Shaping a minibinder against a Phytophthora assembly factor

How do you cover a patch of greasy side chains when charged groups and exposed backbone lie right beside it? That is the problem a 63-residue minibinder faces on NADH dehydrogenase [ubiquinone] 1 alpha subcomplex assembly factor 3 from Phytophthora.

The target sequence: MLNGTAKVSITEYDEGGFVINNVNMRGGVALFSEIAMLWKPKRMEDITSEHLAVFTVANPPIEILILGCGERISHTLDPKLKEMLKVNGIVVEYLDTVNACATFNILNAEDRRVAAALLPYDPNAAPDVLEPSS

The starting binder: SLKRLIKLLENAFGYSPKYMKLVEKLKKGKITKEELSELINKFLQKYGHVFGGEVERVLKRMN

A model of the two together, with the target as the first chain:
Amino acid sequence: MLNGTAKVSITEYDEGGFVINNVNMRGGVALFSEIAMLWKPKRMEDITSEHLAVFTVANPPIEILILGCGERISHTLDPKLKEMLKVNGIVVEYLDTVNACATFNILNAEDRRVAAALLPYDPNAAPDVLEPSS
Amino acid sequence: SLKRLIKLLENAFGYSPKYMKLVEKLKKGKITKEELSELINKFLQKYGHVFGGEVERVLKRMN
Repeated sequence: MLNGTAKVSITEYDEGGFVINNVNMRGGVALFSEIAMLWKPKRMEDITSEHLAVFTVANPPIEILILGCGERISHTLDPKLKEMLKVNGIVVEYLDTVNACATFNILNAEDRRVAAALLPYDPNAAPDVLEPSS
Repeated sequence: SLKRLIKLLENAFGYSPKYMKLVEKLKKGKITKEELSELINKFLQKYGHVFGGEVERVLKRMN
């Protein structure tokens, strides 16, 4: 598991997940400077305000959210979701997931106030997260 | 809010059947104080340096 003082870096990825500081994580991930967590959405249309709210309560606050949109950027966030992030001081940068990984690594290594919300490259290659909320 | 705390716990424990059962109890309002303490302490052990403030705010409002 990630060291509490080590910067998060994405070292490998495949169609269904990511290797982050040598930990293999399947499905989407939410990344902060020193924390990697699971993130349940698999596609842009799955993202709700509750999924994004975790980025609004991190300390120290983030200013940039790198949103990895999967294989291709085909959608952007509902304007209400983008506004919710904006009122919390967060600007969203949309990238495909592969470019999002590289960009997050660079910005995080530069000590920018950045987080990442990375959808898997292919939602069909990612497993479901255990214990769905229903 | 409690919804945000639940989402954080789901993100943290999505691969753990044990802790997800506790998260479901929390969502249903059926969690005991001891179960809640176990769940929260496990979460804070790993994620408290970023999310500890939010956890504290939510727990104070539950009391």

The binder's first and third helices lie against target residues including Ile35, Met37, Val54 and Val57. Every structure and every effect on binding here is computed rather than measured. Each candidate is made from the best design so far, the reference, and compared with it.

1. Does the Lys7Val candidate hold the target as well as the starting binder? Yes, and it is predicted to hold far better. In the binder's first helix, both lysine and valine rest on target Val54. A short, uncharged side chain probably suits that nonpolar neighbour better than a long, charged one. This becomes the reference.

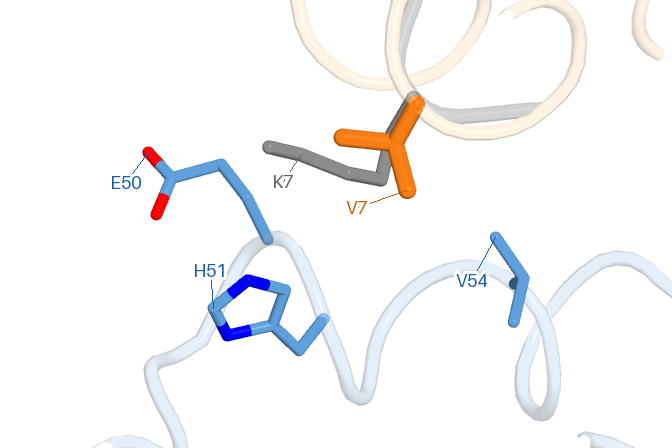
Lys7Val, with the old side chain gray, the new one orange, and target Glu50, His51 and Val54 blue. These views use one predicted model apiece and draw its polar contacts as dashes; some don't hold up in repeat predictions, and the text doesn't count them.

2. Is Glu54Phe a mutation we would regret ordering? No, predicted binding improves. This third-helix position meets target Val57 before and after, and a ring plausibly covers those methyl groups more comfortably than a carboxylate, which prefers water. Although binder Val7 loses touch with target Val54, we keep the mutation.

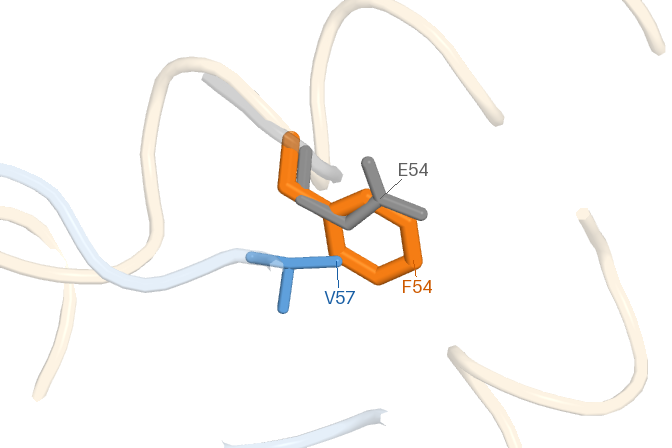
Glu54Phe beside target Val57.

3. Does Tyr15Asn leave affinity intact? Yes, computed affinity is about the same. In the binder loop after the first helix, tyrosine leans on target Leu38 and hydrogen-bonds to the backbone of target Arg26. Asparagine keeps only the Leu38 contact, suggesting that the bond adds little. The reference stands.

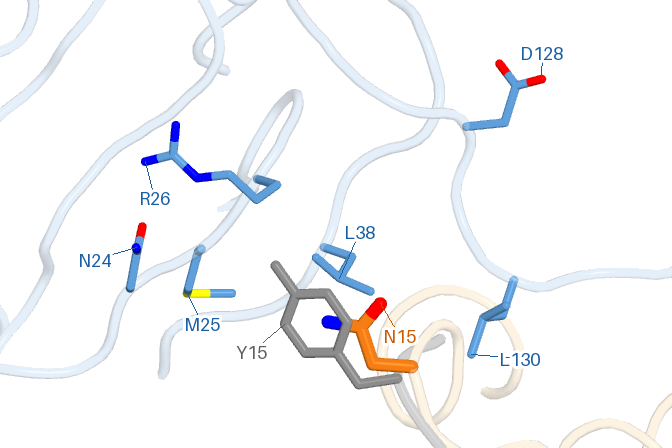
Tyr15Asn with target residues including Arg26 and Leu38.

4. Does Pro17Arg compromise binding? No, modelled binding is essentially unchanged. The proline, in the binder's second helix, has no lasting contact with the target, and arginine only grazes target Pro132 and Ser134. The position seems peripheral, and proline stays.

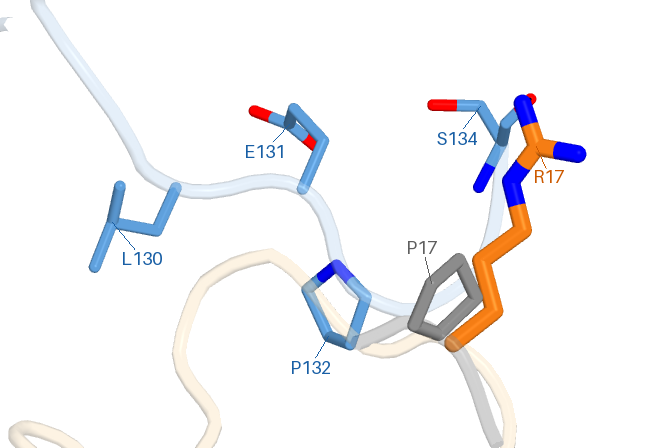
Pro17Arg near target Leu130, Glu131, Pro132 and Ser134.

5. Does the Glu10Asp candidate hold on as well as the reference? No, it is predicted to hold less well. This first-helix glutamate has no settled partner on the target, while aspartate just brushes target Lys40. Those contacts do not explain the loss, though aspartate's poorer fit to helices might. We keep glutamate.

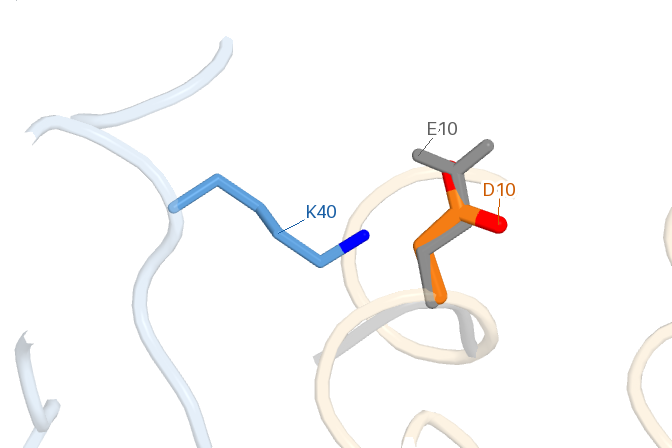
Glu10Asp near target Lys40.

6. Would we regret ordering Phe54Leu? Probably, since predicted binding gets worse. Leucine still meets target Val57, but binder Phe43 loses target Met37, and binder Val7 trades target Glu50 for Val54. Being nonpolar is apparently not enough here, and the broad ring may help seat the helices. Phenylalanine stays.

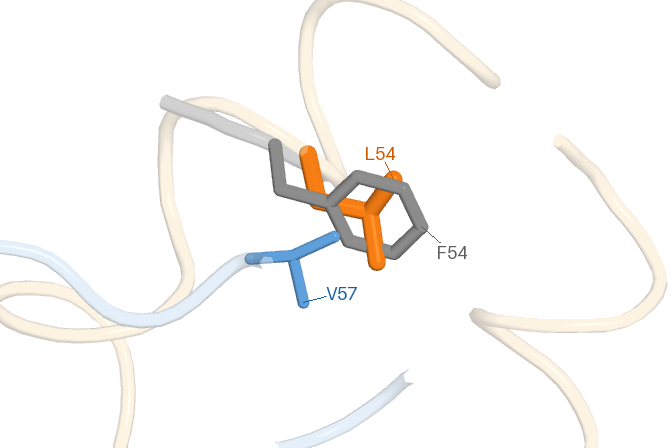
Phe54Leu beside target Val57.

7. Does affinity survive Gly14Ala intact? No, computed affinity drops. The binder's loop glycine skims target Leu38 and Leu130, whereas alanine settles against Leu38, and binder Lys3 gains a salt bridge to target Glu50. Added contact cannot account for the drop, so perhaps the loop needs a backbone shape that glycine adopts more easily. The reference is unchanged.

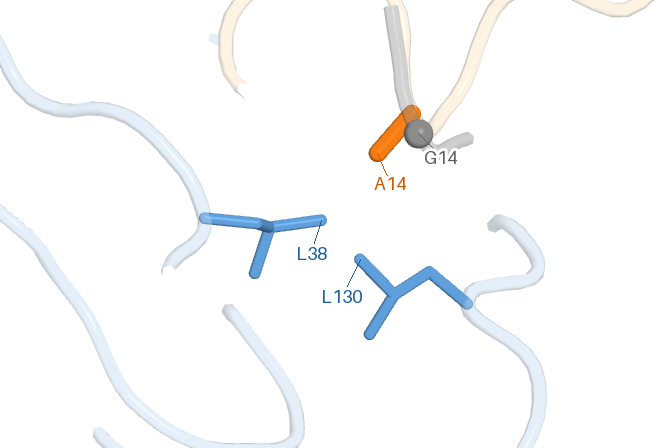
Gly14Ala with target Leu38 and Leu130.

8. Is binding compromised by Arg4Val? No, it is predicted to strengthen. In the reference, this first-helix arginine lies against target Ala53. Valine touches both Ala53 and Val54, while binder Val7 picks up target His51 and Val54. A compact side chain may let the helix nestle closer. We carry Val4 forward alongside Val7 and Phe54.

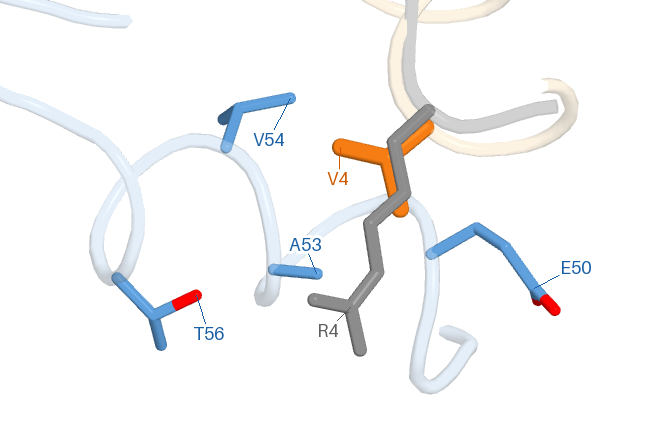
Arg4Val with target Glu50, Ala53, Val54 and Thr56.

9. Does the Val50Arg candidate still grip the target as well as before? Yes, about as well, by prediction. This third-helix position keeps its contact with target Ile35 and its backbone bond to Asn59. Arginine gives up target Ala58 but reaches Phe32, forms a salt bridge with Glu34, and hydrogen-bonds to Ser33 and the Pro60 backbone. Binder His49 also engages target Glu34. The cost of stripping water from these polar groups may cancel the gains, and valine stays.

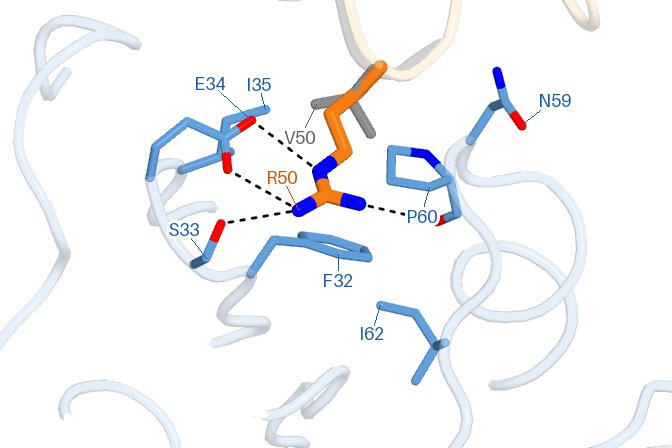
Val50Arg among target residues including Phe32, Ser33, Glu34, Ile35, Asn59 and Pro60.

10. Would Phe54Tyr be an order to regret? Not really, as predicted binding hardly moves. Tyrosine covers target Val57 as phenylalanine does. With glutamate and leucine both faring worse than phenylalanine, the aromatic ring looks like the useful feature. The reference keeps Phe54.

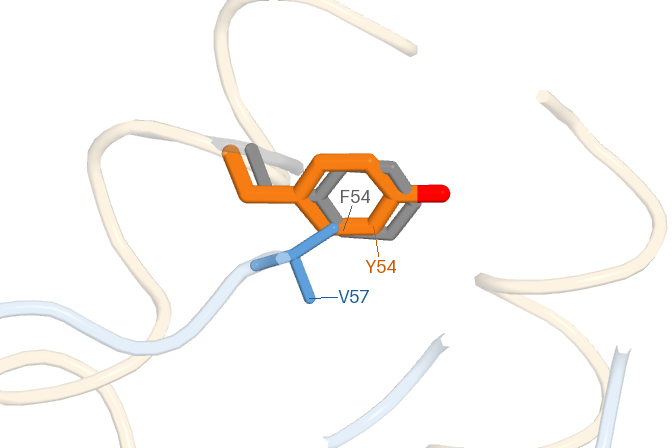
Phe54Tyr beside target Val57.

11. Does Val7Thr preserve affinity? Yes, modelled affinity is about the same. Valine touches target Glu50, His51 and Val54, while threonine retains only Val54, and binder Val4 gains target Val57. Threonine shares valine's short, branched shape, which may matter more here than being wholly nonpolar. Val7 remains.

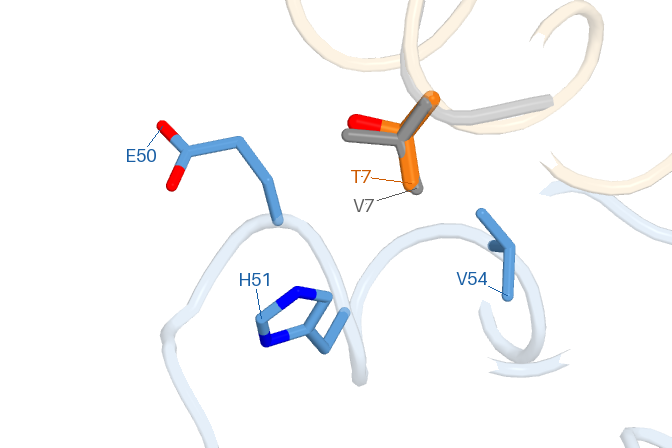
Val7Thr with target Glu50, His51 and Val54.

12. Does Tyr15Asn compromise binding now that the binder carries Val4? No, predicted binding is again intact. The hydrogen bond to the target's Arg26 backbone disappears, and this time asparagine scarcely reaches target Leu38. Neither interaction appears essential, but with nothing gained, tyrosine stays.

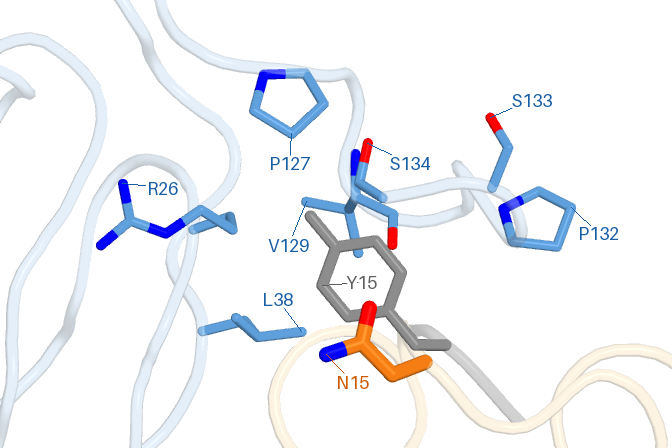
Tyr15Asn with target residues including Arg26, Leu38, Pro127 and Val129.

13. Does the Val4Phe candidate hold the target as firmly as the reference? No, its predicted hold is far weaker. Phenylalanine keeps target Ala53 but exchanges Val54 for Glu50, and binder Val7 loses target His51 and Val54. The ring probably props the first helix away, which fits valine also outperforming the long arginine. We keep valine.

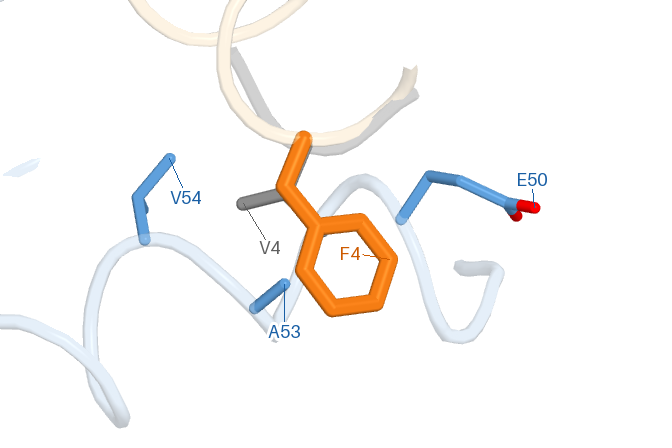
Val4Phe with target Glu50, Ala53 and Val54.

14. Would we be sorry to have ordered Lys3Arg? Not really, since computed binding is much the same. Lysine, early in the first helix, already lies against target Glu50, and arginine adds a salt bridge to it. Water competes for such charges, which may be why the pairing earns so little. The reference stands.

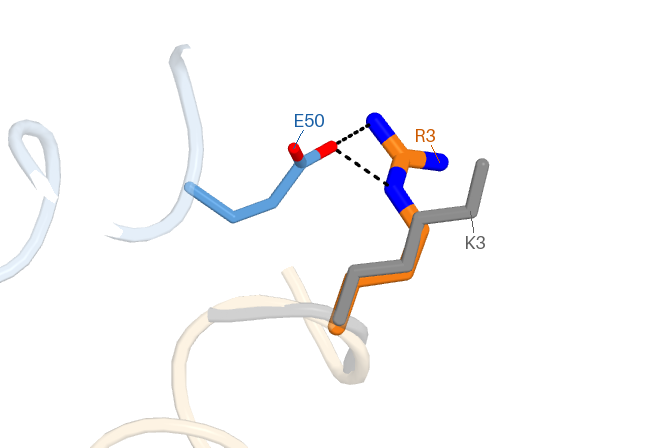
Lys3Arg beside target Glu50.

15. Does Phe51Arg leave affinity intact? No, predicted affinity falls sharply. From the third helix, phenylalanine nestles among target Phe32, Met37, Val57 and Ala58. The arginine candidate cannot be placed reliably on the target, so its contacts are unknown, but burying a charge in that nonpolar cluster is likely to be costly. Phe51 stays.

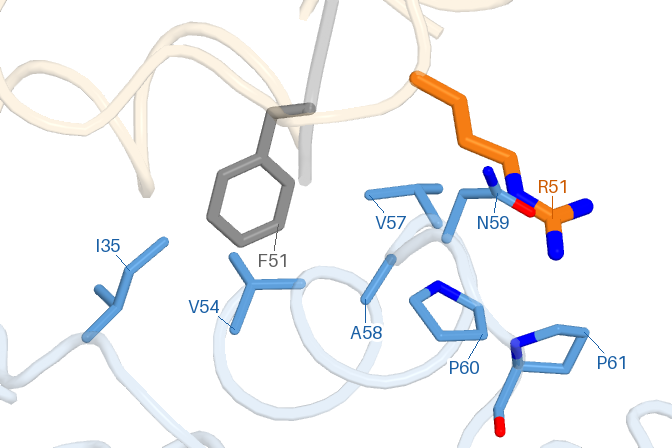
Phe51Arg laid onto the reference pose, with target residues including Ile35, Val54, Val57 and Ala58.

16. Does Asn11Trp compromise binding? Yes, severely, according to the prediction. This first-helix asparagine sits against target Met37 and Leu38 and hydrogen-bonds to the Leu38 backbone. Tryptophan spreads over target Leu38, Trp39, Lys40, His51 and Val54 without that bonding. Binder Val7 also loses target His51 and Val54, and binder Phe43 loses target Met37. Bulk seems to disrupt a precise polar fit, so asparagine remains.

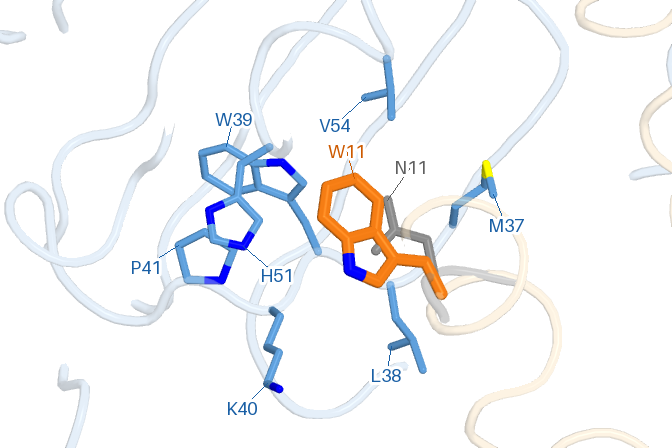
Asn11Trp among target residues including Met37, Leu38, Trp39 and Lys40.

17. Does the Leu8Arg candidate hold on as well as before? No, it is expected to hold far less well. Leucine reaches from the first helix to target Met37 and Val54. With arginine, no trustworthy arrangement of the complex emerges, plausibly because those greasy neighbours offer a charge no partner. We keep leucine.

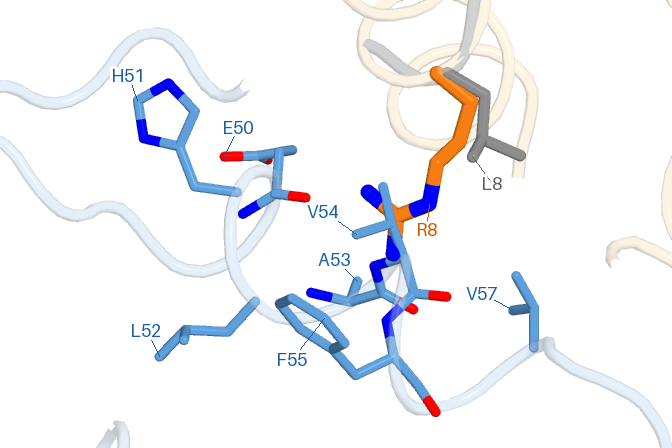
Leu8Arg laid onto the reference pose, with target residues including His51, Val54 and Val57.

The best design overall is candidate 8, which carries Arg4Val, Lys7Val and Glu54Phe and is predicted to bind far better than the start.

Its sequence: SLKVLIVLLENAFGYSPKYMKLVEKLKKGKITKEELSELINKFLQKYGHVFGGFVERVLKRMN

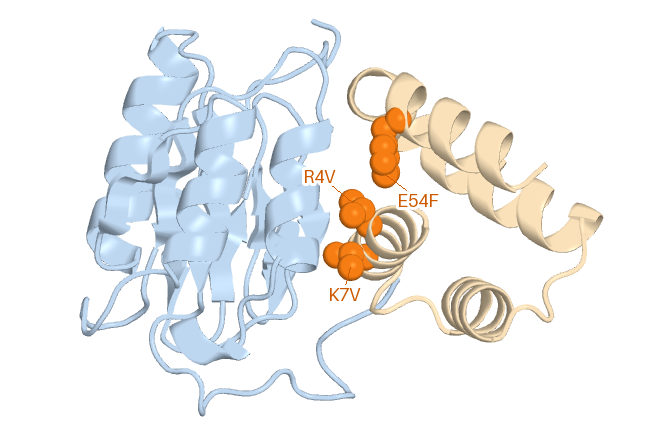
The final complex, with the target pale blue, the binder pale orange, and the side chains changed by Arg4Val, Lys7Val and Glu54Phe as orange spheres.

So what does this target want from a binder? The predictions favor a nonpolar centre, with binder Leu8 and Phe51 covering the patch around target Met37, Val54 and Val57, and binder Asn11 bonding to the target's Leu38 backbone. Against the target's helix, they favor short, branched side chains, valine at binder position 4 and valine or threonine at 7, along with an aromatic ring at binder position 54. They also favor retaining binder Glu10 and Gly14, while positions 3, 15, 17 and 50 tolerate the substitutions tried. They argue against arginine at binder positions 8 and 51, against bulky rings at 4 and 11, and against expecting an extra salt bridge to improve a design by itself.